# Antibody variants against a Pectobacterium plasmid stabilization protein

The target, plasmid stabilization protein from Pectobacterium: MSSCKKSEAGRERPPDKIKLTPLAQRDLEAIYLYGLQHFNEESANTYLETIEHAFSAIRHNKIGIERKELGPGLYSFPVARHTLFFLYETDSVIVVRILHQSQGIVRHLKWL

The starting Fv, with heavy (H:) and light (L:) chains each numbered sequentially: VH: QVQLQESGPGLVKPSETLSLTCTVSGFSVSDYAWHWVRQAPGKGLEWLGVIYSDGITNYNTPFTSRLTISVDTSKNQFSLKLSSVTAADTAVYYCARFYKLAIDHWGQGTLVTVSS VL: EIVLTQSPDFQSVTPKEKVTITCRASQSVYFLLHWYQQKPDQSPKLLIKHADTLASGIPSRFSGSGSGTDFTLTINSLEAEDAATYYCQQSLTIPATFGQGTKLEIK

Structure prediction before any mutation:
């Protein structure tokens, strides 16, 4: 846990929000469905929890790798067999895509 | 830091082609997506189209047959051409930058009047 | 395409009062809803991005809320310089679309 600033009186401010774009939501749903189809519910849930823990990690600190070659302000963070692609904003972290490490990154990162 | 400046003729004759250029300062035109938006006098904002960093374009449905958006990376500019104009195309035209899933900067706008 | 309907179209307001403007989307736009201010003879200026995030340099009397289909822009204590037309805009789908605008005048 990084050294955090404190707010007073129940004053620890919560970390920035995680926001998922519709495409990132579909990515996450597809990851879960794949786990159900090829393994089982327990494995799919465990994998999803692994990704959700990564959401918490990137929310608390600026720990991703900046990917200027893919877009301005874009960061990546590897988690298991996937890579999170995301943006840091003032009050939130916006997850744009969650791509399997074998996928063609450039084709899948079009905005909107 | 980022500055966008529209330029082009302020008067265009009906049936001719409206042509505008947006000059980008402070960043490379090849690094962002760029939008054109217009506003008829006294009316609201109408989105025209976008060009992405990879050169792909998308146009608003009414304009698909008449609109071309293009980029000139050597001049750090992007452009709009709207063919077969009528008086209904009279508007202030804005270029705009798309960054982090929002339009965050607008040019000052340039009025184009379509008149005989 | 996604239609954004603002309410009200026009409002005349006393300085220091709270102003609320709503935007309703014809289908969910998640958090991808933004607010712009346009003063007479000026370009639009970003006020709120992503439903609730204040843009750089914007006074804290402005705030945004909502998600999905229902969004609100609030001006907590209206200033004279806030006389303008306000637009919501969605960036979920092409074509990007704007609300019809809400004009605020100062009494």
């Amino acid at each position: 846990m990084s050294s955090c600033k404190k707010s007073e009186a129940g004053r620890e401010r919560p970390p920035d929000k995680i926001k998922l774009t519709p495409l990132a939501q579909r990515d996450l749903e597809a990851i879960y469905l794949y786990g159900l189809q090829h393994f089982n519910e327990e494995s799919a849930n465990t994998y999803l929890e692994t990704i959700e823990h990564a959401f918490s990690a990137i929310r608390h600190n600026k720990i991703g790798i900046e990917r200027k070659e893919l877009g301005p302000g874009l960061y990546s963070f590897p988690v298991a067999r996937h890579t999170l692609f995301f943006l840091y904003e003032t009050d939130s972290v916006i997850v744009v895509r969650i791509l399997h490490q074998s996928q063609g990154i450039v084709r899948h990162l079009k905005w909107l | 830091q980022v500055q966008l400046q529209e330029s082009g003729p302020g008067l265009v004759k009906p049936s001719e082609t409206l042509s505008l250029t947006c000059t980008v300062s402070g960043f490379s035109v090849s690094d962002y997506a760029w939008h054109w938006v217009r506003q008829a006098p006294g009316k609201g904002l109408e989105w025209l189209g976008v060009i992405y960093s990879d050169g792909i374009t998308n146009y608003n449905t009414p304009f698909t047959s008449r609109l071309t958006i293009s980029v000139d990376t050597s001049k750090n500019q992007f452009s709009l051409k709207l063919s077969s104009v009528t008086a209904a195309d009279t508007a202030v035209y804005y270029c705009a930058r798309f960054y982090k899933l929002a339009i965050d900067h607008w040019g000052q706008g340039t009025l184009v009047t379509v008149s005989s | 395409e996604i239609v954004l309907t603002q309410s009200p179209d026009f409002q005349s307001v006393t300085p220091k009062e709270k102003v609320t403007i709503t935007c309703r989307a014809s289908q969910s736009v998640y958090f991808l809803l933004h607010w712009y201010q346009q003063k007479p003879d000026q370009s639009p200026k970003l006020l709120i991005k992503h439903a609730d995030t204040l843009a750089s340099g914007i006074p804290s009397r402005f705030s945004g809320s909502g998600s999905g289909t229902d969004f609100t822009l609030t001006i907590n204590s209206l200033e004279a310089e806030d006389a303008a037309t306000y637009y919501c805009q969605q960036s979920l789908t092409i074509p990007a679309t704007f609300g019809q605008g809400t004009k605020l005048e100062i009494k």

Every structure and binding effect described here was predicted by computation rather than measured.

## Trial 1: H:Lys100Tyr/L:Phe31Gln

In CDR-H3, H:Lys100 lay against target Leu87 and Glu89 and hydrogen-bonded to the Tyr88 backbone. In CDR-L1, L:Phe31 covered target Lys19, Leu20, Thr21 and Ile94. The predicted effect of replacing both was strongly negative, and the starting design remained the incumbent. No reliable binding pose emerged. Losing either the hydrogen bond or the phenyl ring's packing could explain this.

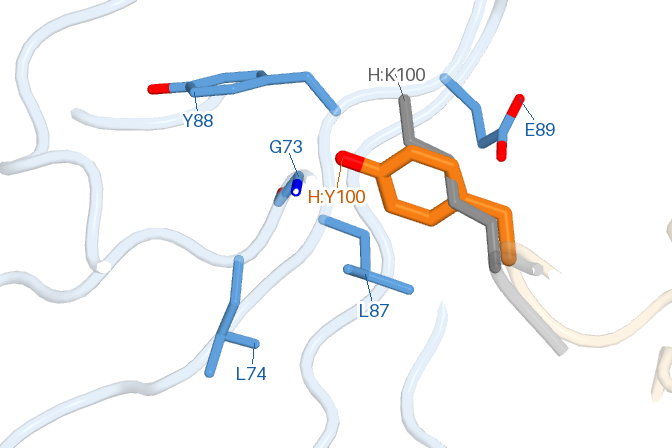
H:Lys100Tyr overlaid on the earlier pose near target Leu87, Tyr88 and Glu89, with the old side chain gray, the new one orange and target residues blue. The close-ups each come from a single predicted structure, whose polar contacts are dashed; the text counts only contacts that most of the models share.

## Trial 2: H:Phe98Met/L:Leu92Phe

H:Phe98 in CDR-H3 touched target Leu112, and L:Leu92 in CDR-L3 touched target Pro22. Together the mutations had a negative predicted effect. The variant could not be placed with confidence, suggesting that hydrophobicity alone was not enough at one or both sites.

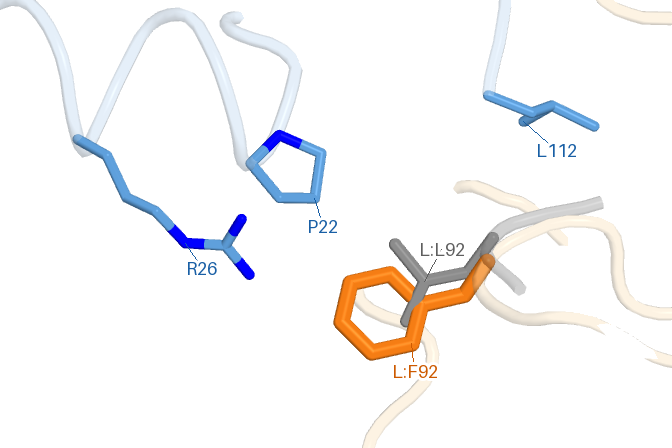
L:Leu92Phe overlaid on the earlier pose near target Pro22, Arg26 and Leu112.

## Trial 3: L:Tyr30Ser

L:Tyr30 in CDR-L1 rested on target Pro22. With serine, the predicted effect was positive, and this variant became the incumbent. Serine still reached Pro22, so the ring may have been bulk that the contact did not need.

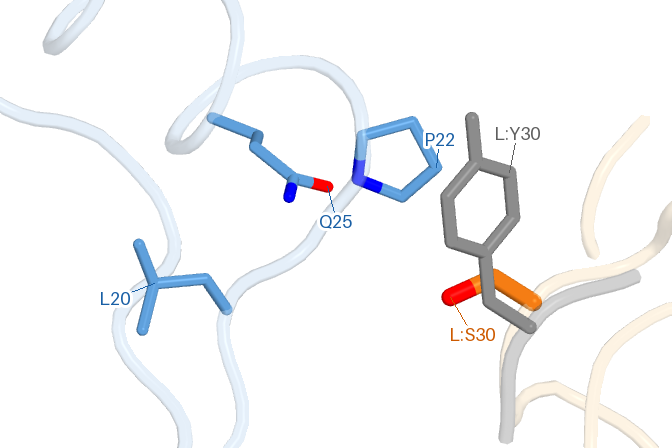
L:Tyr30Ser beside target Leu20, Pro22 and Gln25.

## Trial 4: H:Tyr32Phe/L:Asp52Arg

H:Tyr32 in CDR-H1 contacted target Pro72, while L:Asp52 in CDR-L2 formed a salt bridge with target Lys19. The predicted effect was strongly negative, leaving no dependable pose. Arginine facing lysine would plausibly turn attraction into repulsion, though the lost tyrosine hydroxyl may also have mattered.

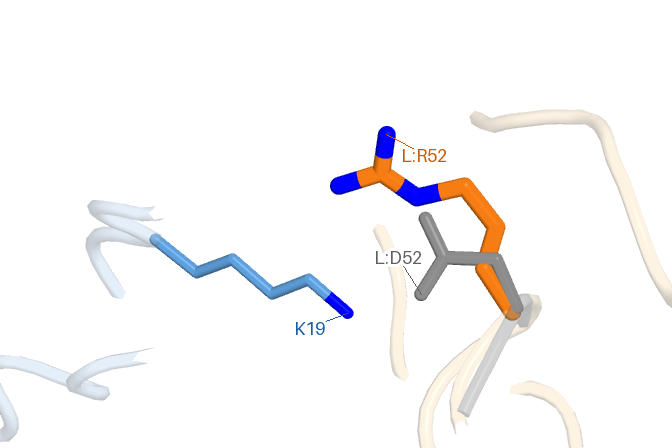
L:Asp52Arg overlaid on the earlier pose near target Lys19.

## Trial 5: H:Asp54Glu/L:Phe31Ile

H:Asp54 in CDR-H2 grazed target Lys110, and L:Phe31 lay against target Lys19, Thr21 and Ile94. This pair gave a negative predicted effect. The pose shifted: H:Glu54 met target Glu69, and L:Ile31 kept Thr21 and Ile94 but lost Lys19. H:Asp31 gained a salt bridge to target Lys68, while L:His50 lost its backbone hydrogen bond to target Lys19. The heavy chain's gains apparently did not offset the light chain's losses.

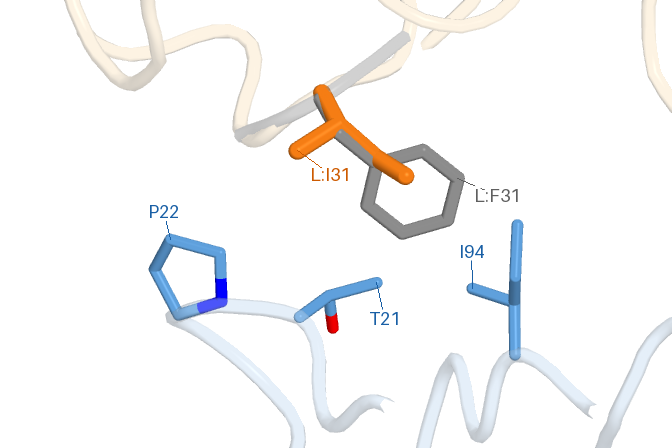
L:Phe31Ile near target Thr21, Pro22 and Ile94, with the old binder overlaid on the new pose.

## Trial 6: H:Tyr99Phe/L:Asp52Trp

H:Tyr99 in CDR-H3 sat against target Pro72, and L:Asp52 paired with target Lys19. Mutating both had a large negative predicted effect. The pose was uncertain, and the lost salt bridge, tryptophan's bulk or the missing hydroxyl could each have contributed.

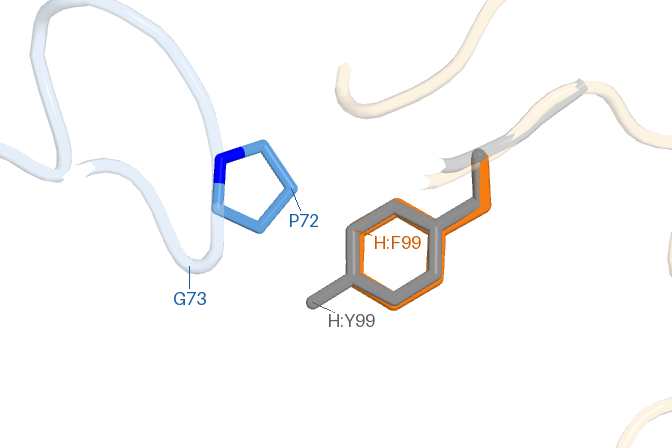
H:Tyr99Phe overlaid on the earlier pose near target Pro72 and Gly73.

## Trial 7: H:Tyr52Trp/H:Ile56Glu

In CDR-H2, H:Tyr52 contacted target Trp111, and H:Ile56 brushed target Lys110. The predicted effect was positive, and both mutations joined the incumbent. H:Trp52 kept the Trp111 contact, while H:Glu56 formed a salt bridge with Lys110. The broader ring, the charge pairing or both may have helped.

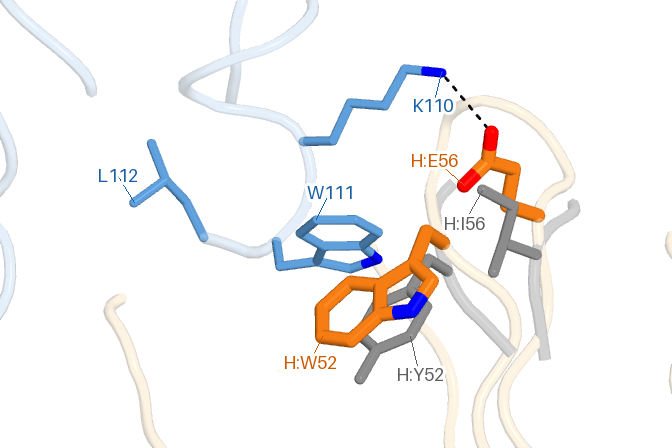
H:Tyr52Trp/H:Ile56Glu beside target Lys110, Trp111 and Leu112.

## Trial 8: H:Tyr99Val

This mutation removed the ring that H:Tyr99 held against target Pro72. Its predicted effect was strongly negative, and no convincing pose remained. Short, branched valine probably could not reproduce tyrosine's fit against that loop.

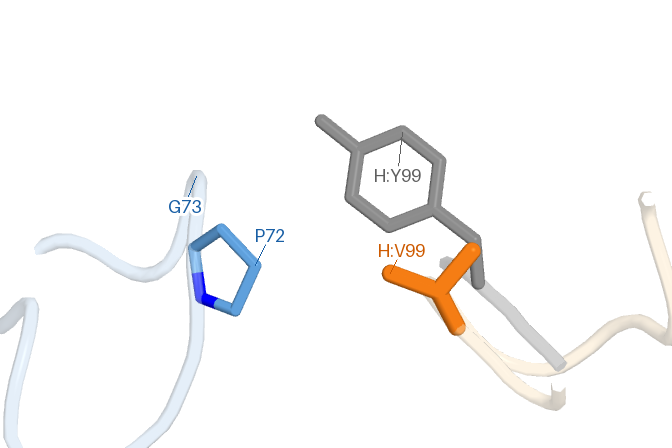
H:Tyr99Val beside target Pro72 and Gly73.

## Trial 9: H:Ala33Asp/H:Asp54His

H:Ala33 in CDR-H1 had no consistent target contact, whereas H:Asp54 now formed a salt bridge with target Lys110. A positive predicted effect made this variant the incumbent. H:Asp33 reached target Pro72, and H:His54 had no stable partner. Nearby, H:Ser53 gained contact with target Pro72, H:Tyr99 with target Gly73 and H:Lys100 with target Tyr88. H:Tyr32 lost its packing on Pro72, and L:Asp52 lost a salt bridge to target Lys17. Better seating around Pro72 may have outweighed the lost charge pairs, although neither mutation was tested alone.

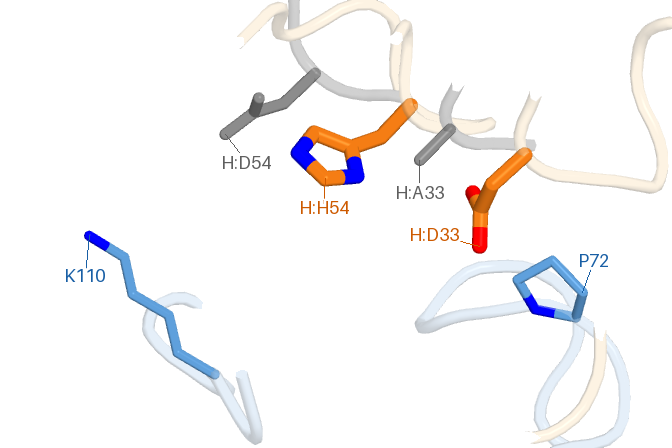
H:Ala33Asp/H:Asp54His with target Pro72 and Lys110.

## Trial 10: H:Asp31Ser/L:Phe31Ile

H:Asp31 in CDR-H1 only skimmed target Pro72, while L:Phe31 spanned target Lys19, Leu20, Thr21 and Ile94. The predicted effect was negative and large, with no trustworthy pose. Isoleucine may have been a poor substitute for the flat ring, but its role was not isolated.

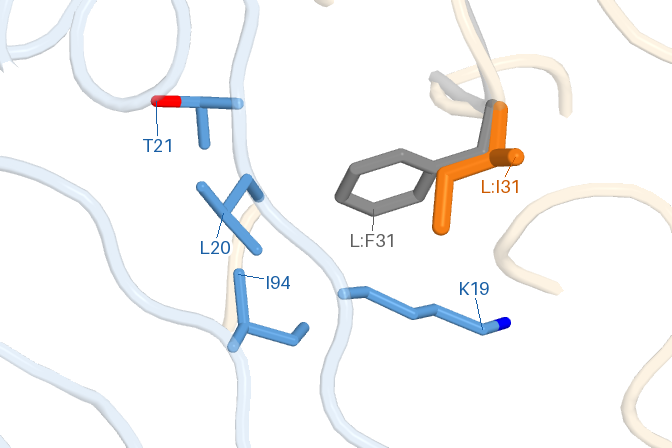
L:Phe31Ile overlaid on the earlier pose near target Lys19, Leu20, Thr21 and Ile94.

## Trial 11: H:Glu56Ser/H:Tyr99Asn

H:Glu56 no longer had a consistent target partner, and H:Tyr99 covered target Pro72 and Gly73. Their replacement had a strongly negative predicted effect. Neither new residue held a target contact, and H:Ser53 lost target Pro72. Removing the tyrosine's packing seemed the likelier cause.

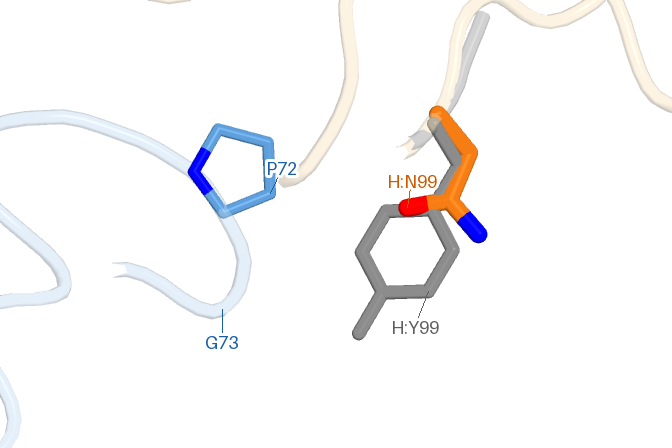
H:Tyr99Asn with target Pro72 and Gly73.

## Trial 12: H:Lys100Phe/L:Ser30Tyr

H:Lys100 touched target Tyr88 and Glu89 and hydrogen-bonded to the Tyr88 backbone, while L:Ser30 met target Pro22. The predicted effect was strongly negative, and the pose was unresolved. Phenylalanine's side chain cannot donate a hydrogen bond, and tyrosine reversed an earlier gain, so both may have hurt.

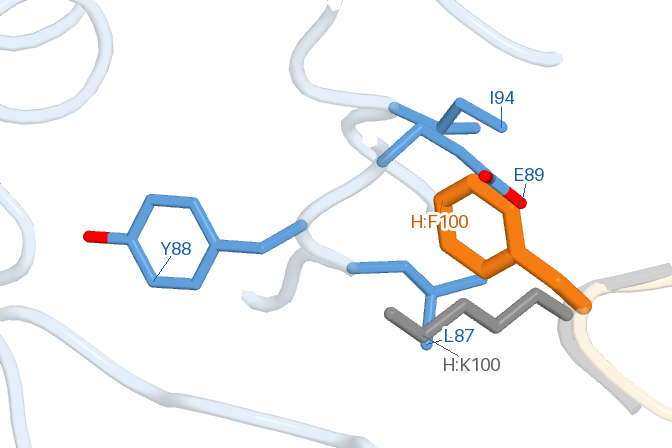
H:Lys100Phe overlaid on the earlier pose near target Leu87, Tyr88 and Glu89.

## Trial 13: H:Ser53Gly/H:Phe98Ile

H:Ser53 in CDR-H2 touched target Pro72, and H:Phe98 touched target Leu112. A large negative predicted effect followed. H:Gly53 lost its contact and H:Lys100 lost its packing on target Tyr88, although H:Ile98 reached both target Trp111 and Leu112. Glycine's flexibility or the missing aromatic ring may have cost more than the added contact offered.

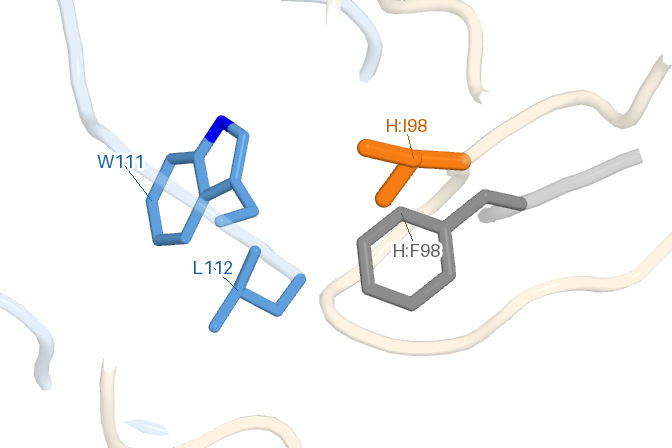
H:Phe98Ile beside target Trp111 and Leu112.

## Trial 14: H:Tyr99Arg

Arginine replaced the tyrosine lying over target Pro72 and Gly73. The predicted effect was strongly negative, with no reliable pose. A flexible, charged side chain probably suited this uncharged patch less well than the ring had.

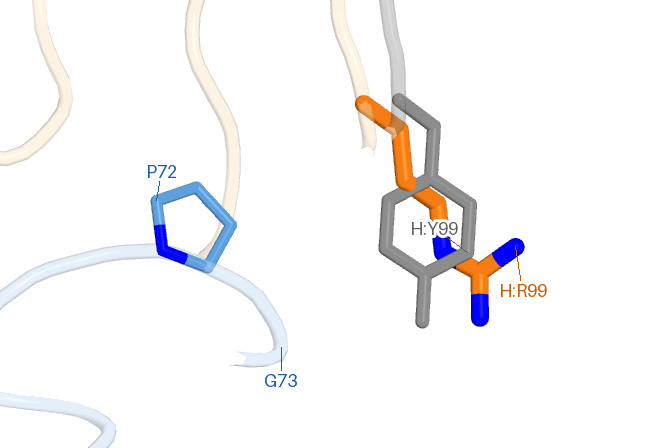
H:Tyr99Arg with target Pro72 and Gly73.

## Trial 15: L:Ser30Glu/L:Phe31Met

L:Ser30 contacted target Pro22, and its neighbor L:Phe31 covered target Lys19, Leu20, Thr21 and Ile94. For this pair, the predicted effect was strongly negative. The binder could not be confidently positioned, perhaps because of the new charge near Pro22 or the loss of a rigid ring.

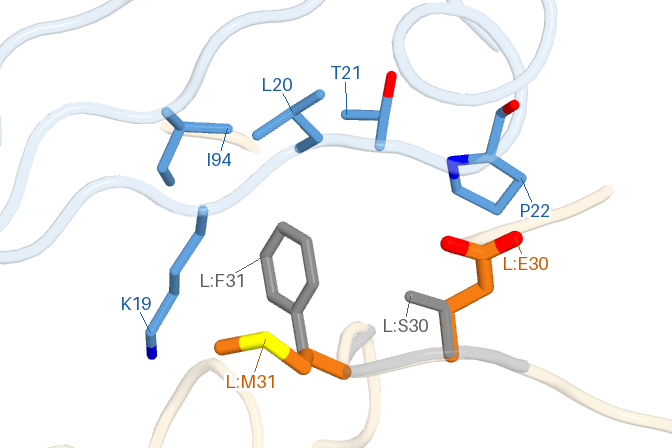
L:Ser30Glu/L:Phe31Met overlaid on the earlier pose near target Lys19 through Pro22 and Ile94.

## Trial 16: H:Tyr99Leu/L:Ser30Trp

H:Tyr99 rested on target Pro72 and Gly73, and L:Ser30 on target Pro22. The mutations produced a large negative predicted effect. H:Leu99 kept only Pro72, while L:Trp30 spread over target Thr21, Pro22 and Gln25, and L:Ser91 gained a backbone hydrogen bond to target Trp111. These additions apparently could not make up for losing the tyrosine, or tryptophan's bulk carried its own cost.

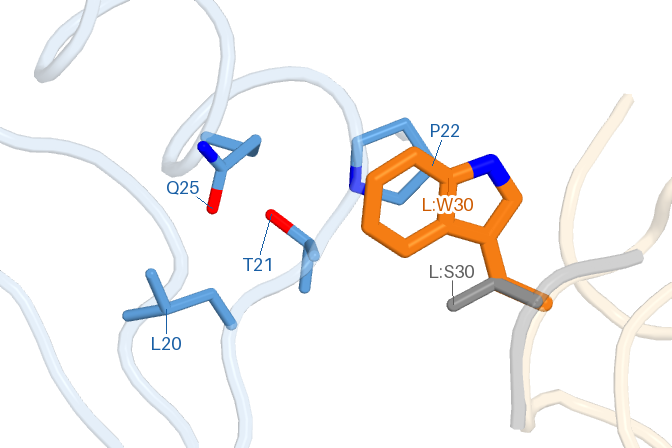
L:Ser30Trp beside target Thr21, Pro22 and Gln25.

## Trial 17: H:Tyr32Val/L:Leu92Phe

H:Tyr32 now only grazed target Pro72, while L:Leu92 lay against target Pro22. The predicted effect was strongly negative. Both new residues contacted their respective prolines, but H:Ser53, H:Tyr99 and H:Lys100 lost the contacts gained in trial 9. Those losses may have outweighed gains elsewhere, including a restored salt bridge from L:Asp52 to target Lys17.

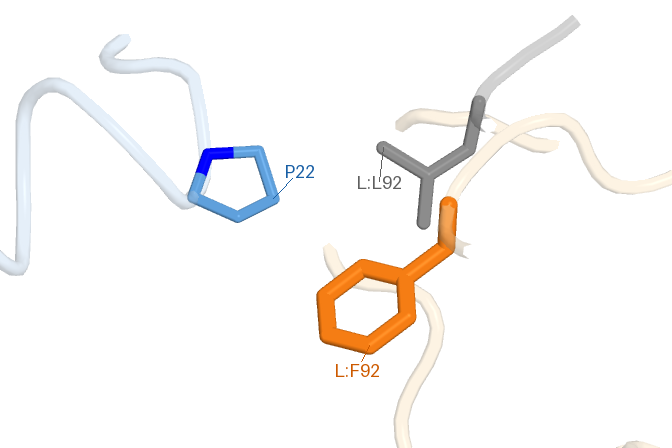
L:Leu92Phe beside target Pro22.

## Trial 18: L:Leu92Phe

Here L:Leu92, which touched target Pro22, was mutated alone. The predicted effect was negative by a wide margin. Phenylalanine kept the contact, and the only loss was the packing of H:Lys100 on target Tyr88. The contacts did not readily explain so large a penalty, but this mutation could have accounted for much of trial 17's outcome.

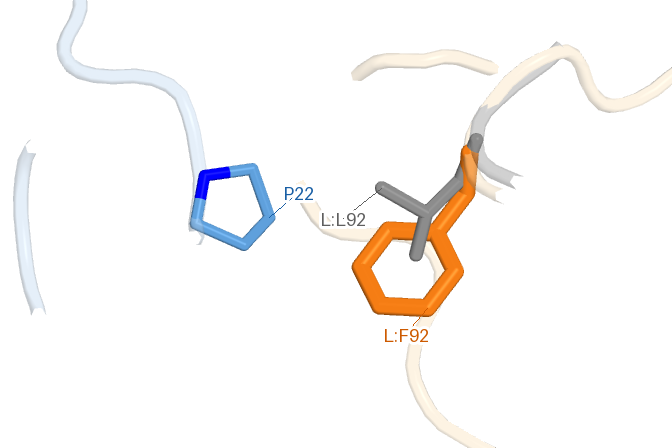
L:Leu92Phe with target Pro22.

## The final design

The best design was the incumbent from trial 9, carrying H:Ala33Asp/H:Tyr52Trp/H:Asp54His/H:Ile56Glu/L:Tyr30Ser. Relative to the start, the predicted effect was strongly positive, and the interface was modelled with confidence.

Its sequence: VH: QVQLQESGPGLVKPSETLSLTCTVSGFSVSDYDWHWVRQAPGKGLEWLGVIWSHGETNYNTPFTSRLTISVDTSKNQFSLKLSSVTAADTAVYYCARFYKLAIDHWGQGTLVTVSS VL: EIVLTQSPDFQSVTPKEKVTITCRASQSVSFLLHWYQQKPDQSPKLLIKHADTLASGIPSRFSGSGSGTDFTLTINSLEAEDAATYYCQQSLTIPATFGQGTKLEIK

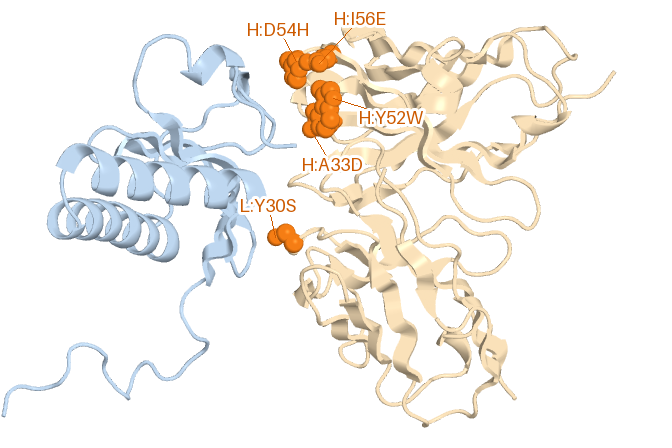
The final complex, with the target pale blue, the binder pale orange and side chains that differ from the start as orange spheres.

## What this target wants from a binder

At target Pro72 and Gly73, the predictions favored tyrosine at H:99, with the small polar H:Asp33 and H:Ser53 alongside. Valine and arginine at H:99 were each strongly disfavored alone, as were phenylalanine, asparagine and leucine when paired with other mutations.

Along target Lys19 to Pro22, they favored a flat aromatic ring at L:31, a small serine at L:30, leucine over phenylalanine at L:92, and an acidic L:Asp52 facing Lys19. At target Tyr88 and Glu89, they favored keeping the hydrogen-bonding H:Lys100. The target's C-terminal Trp111 and Leu112 were met by the hydrophobic group of H:Trp52, H:Phe98 and H:Leu101. L:Lys49 formed a salt bridge with target Glu89, and L:His50 a backbone hydrogen bond with target Lys19, though these two and H:Leu101 were never varied.

Only H:99, L:30 and L:92 were tested singly, so the other preferences were less certain. Overall, the predictions argued against replacing H:Tyr99, H:Phe98 or L:Phe31, putting an aromatic ring at H:100, removing the negative charge at L:52, or adding bulk beside target Pro22.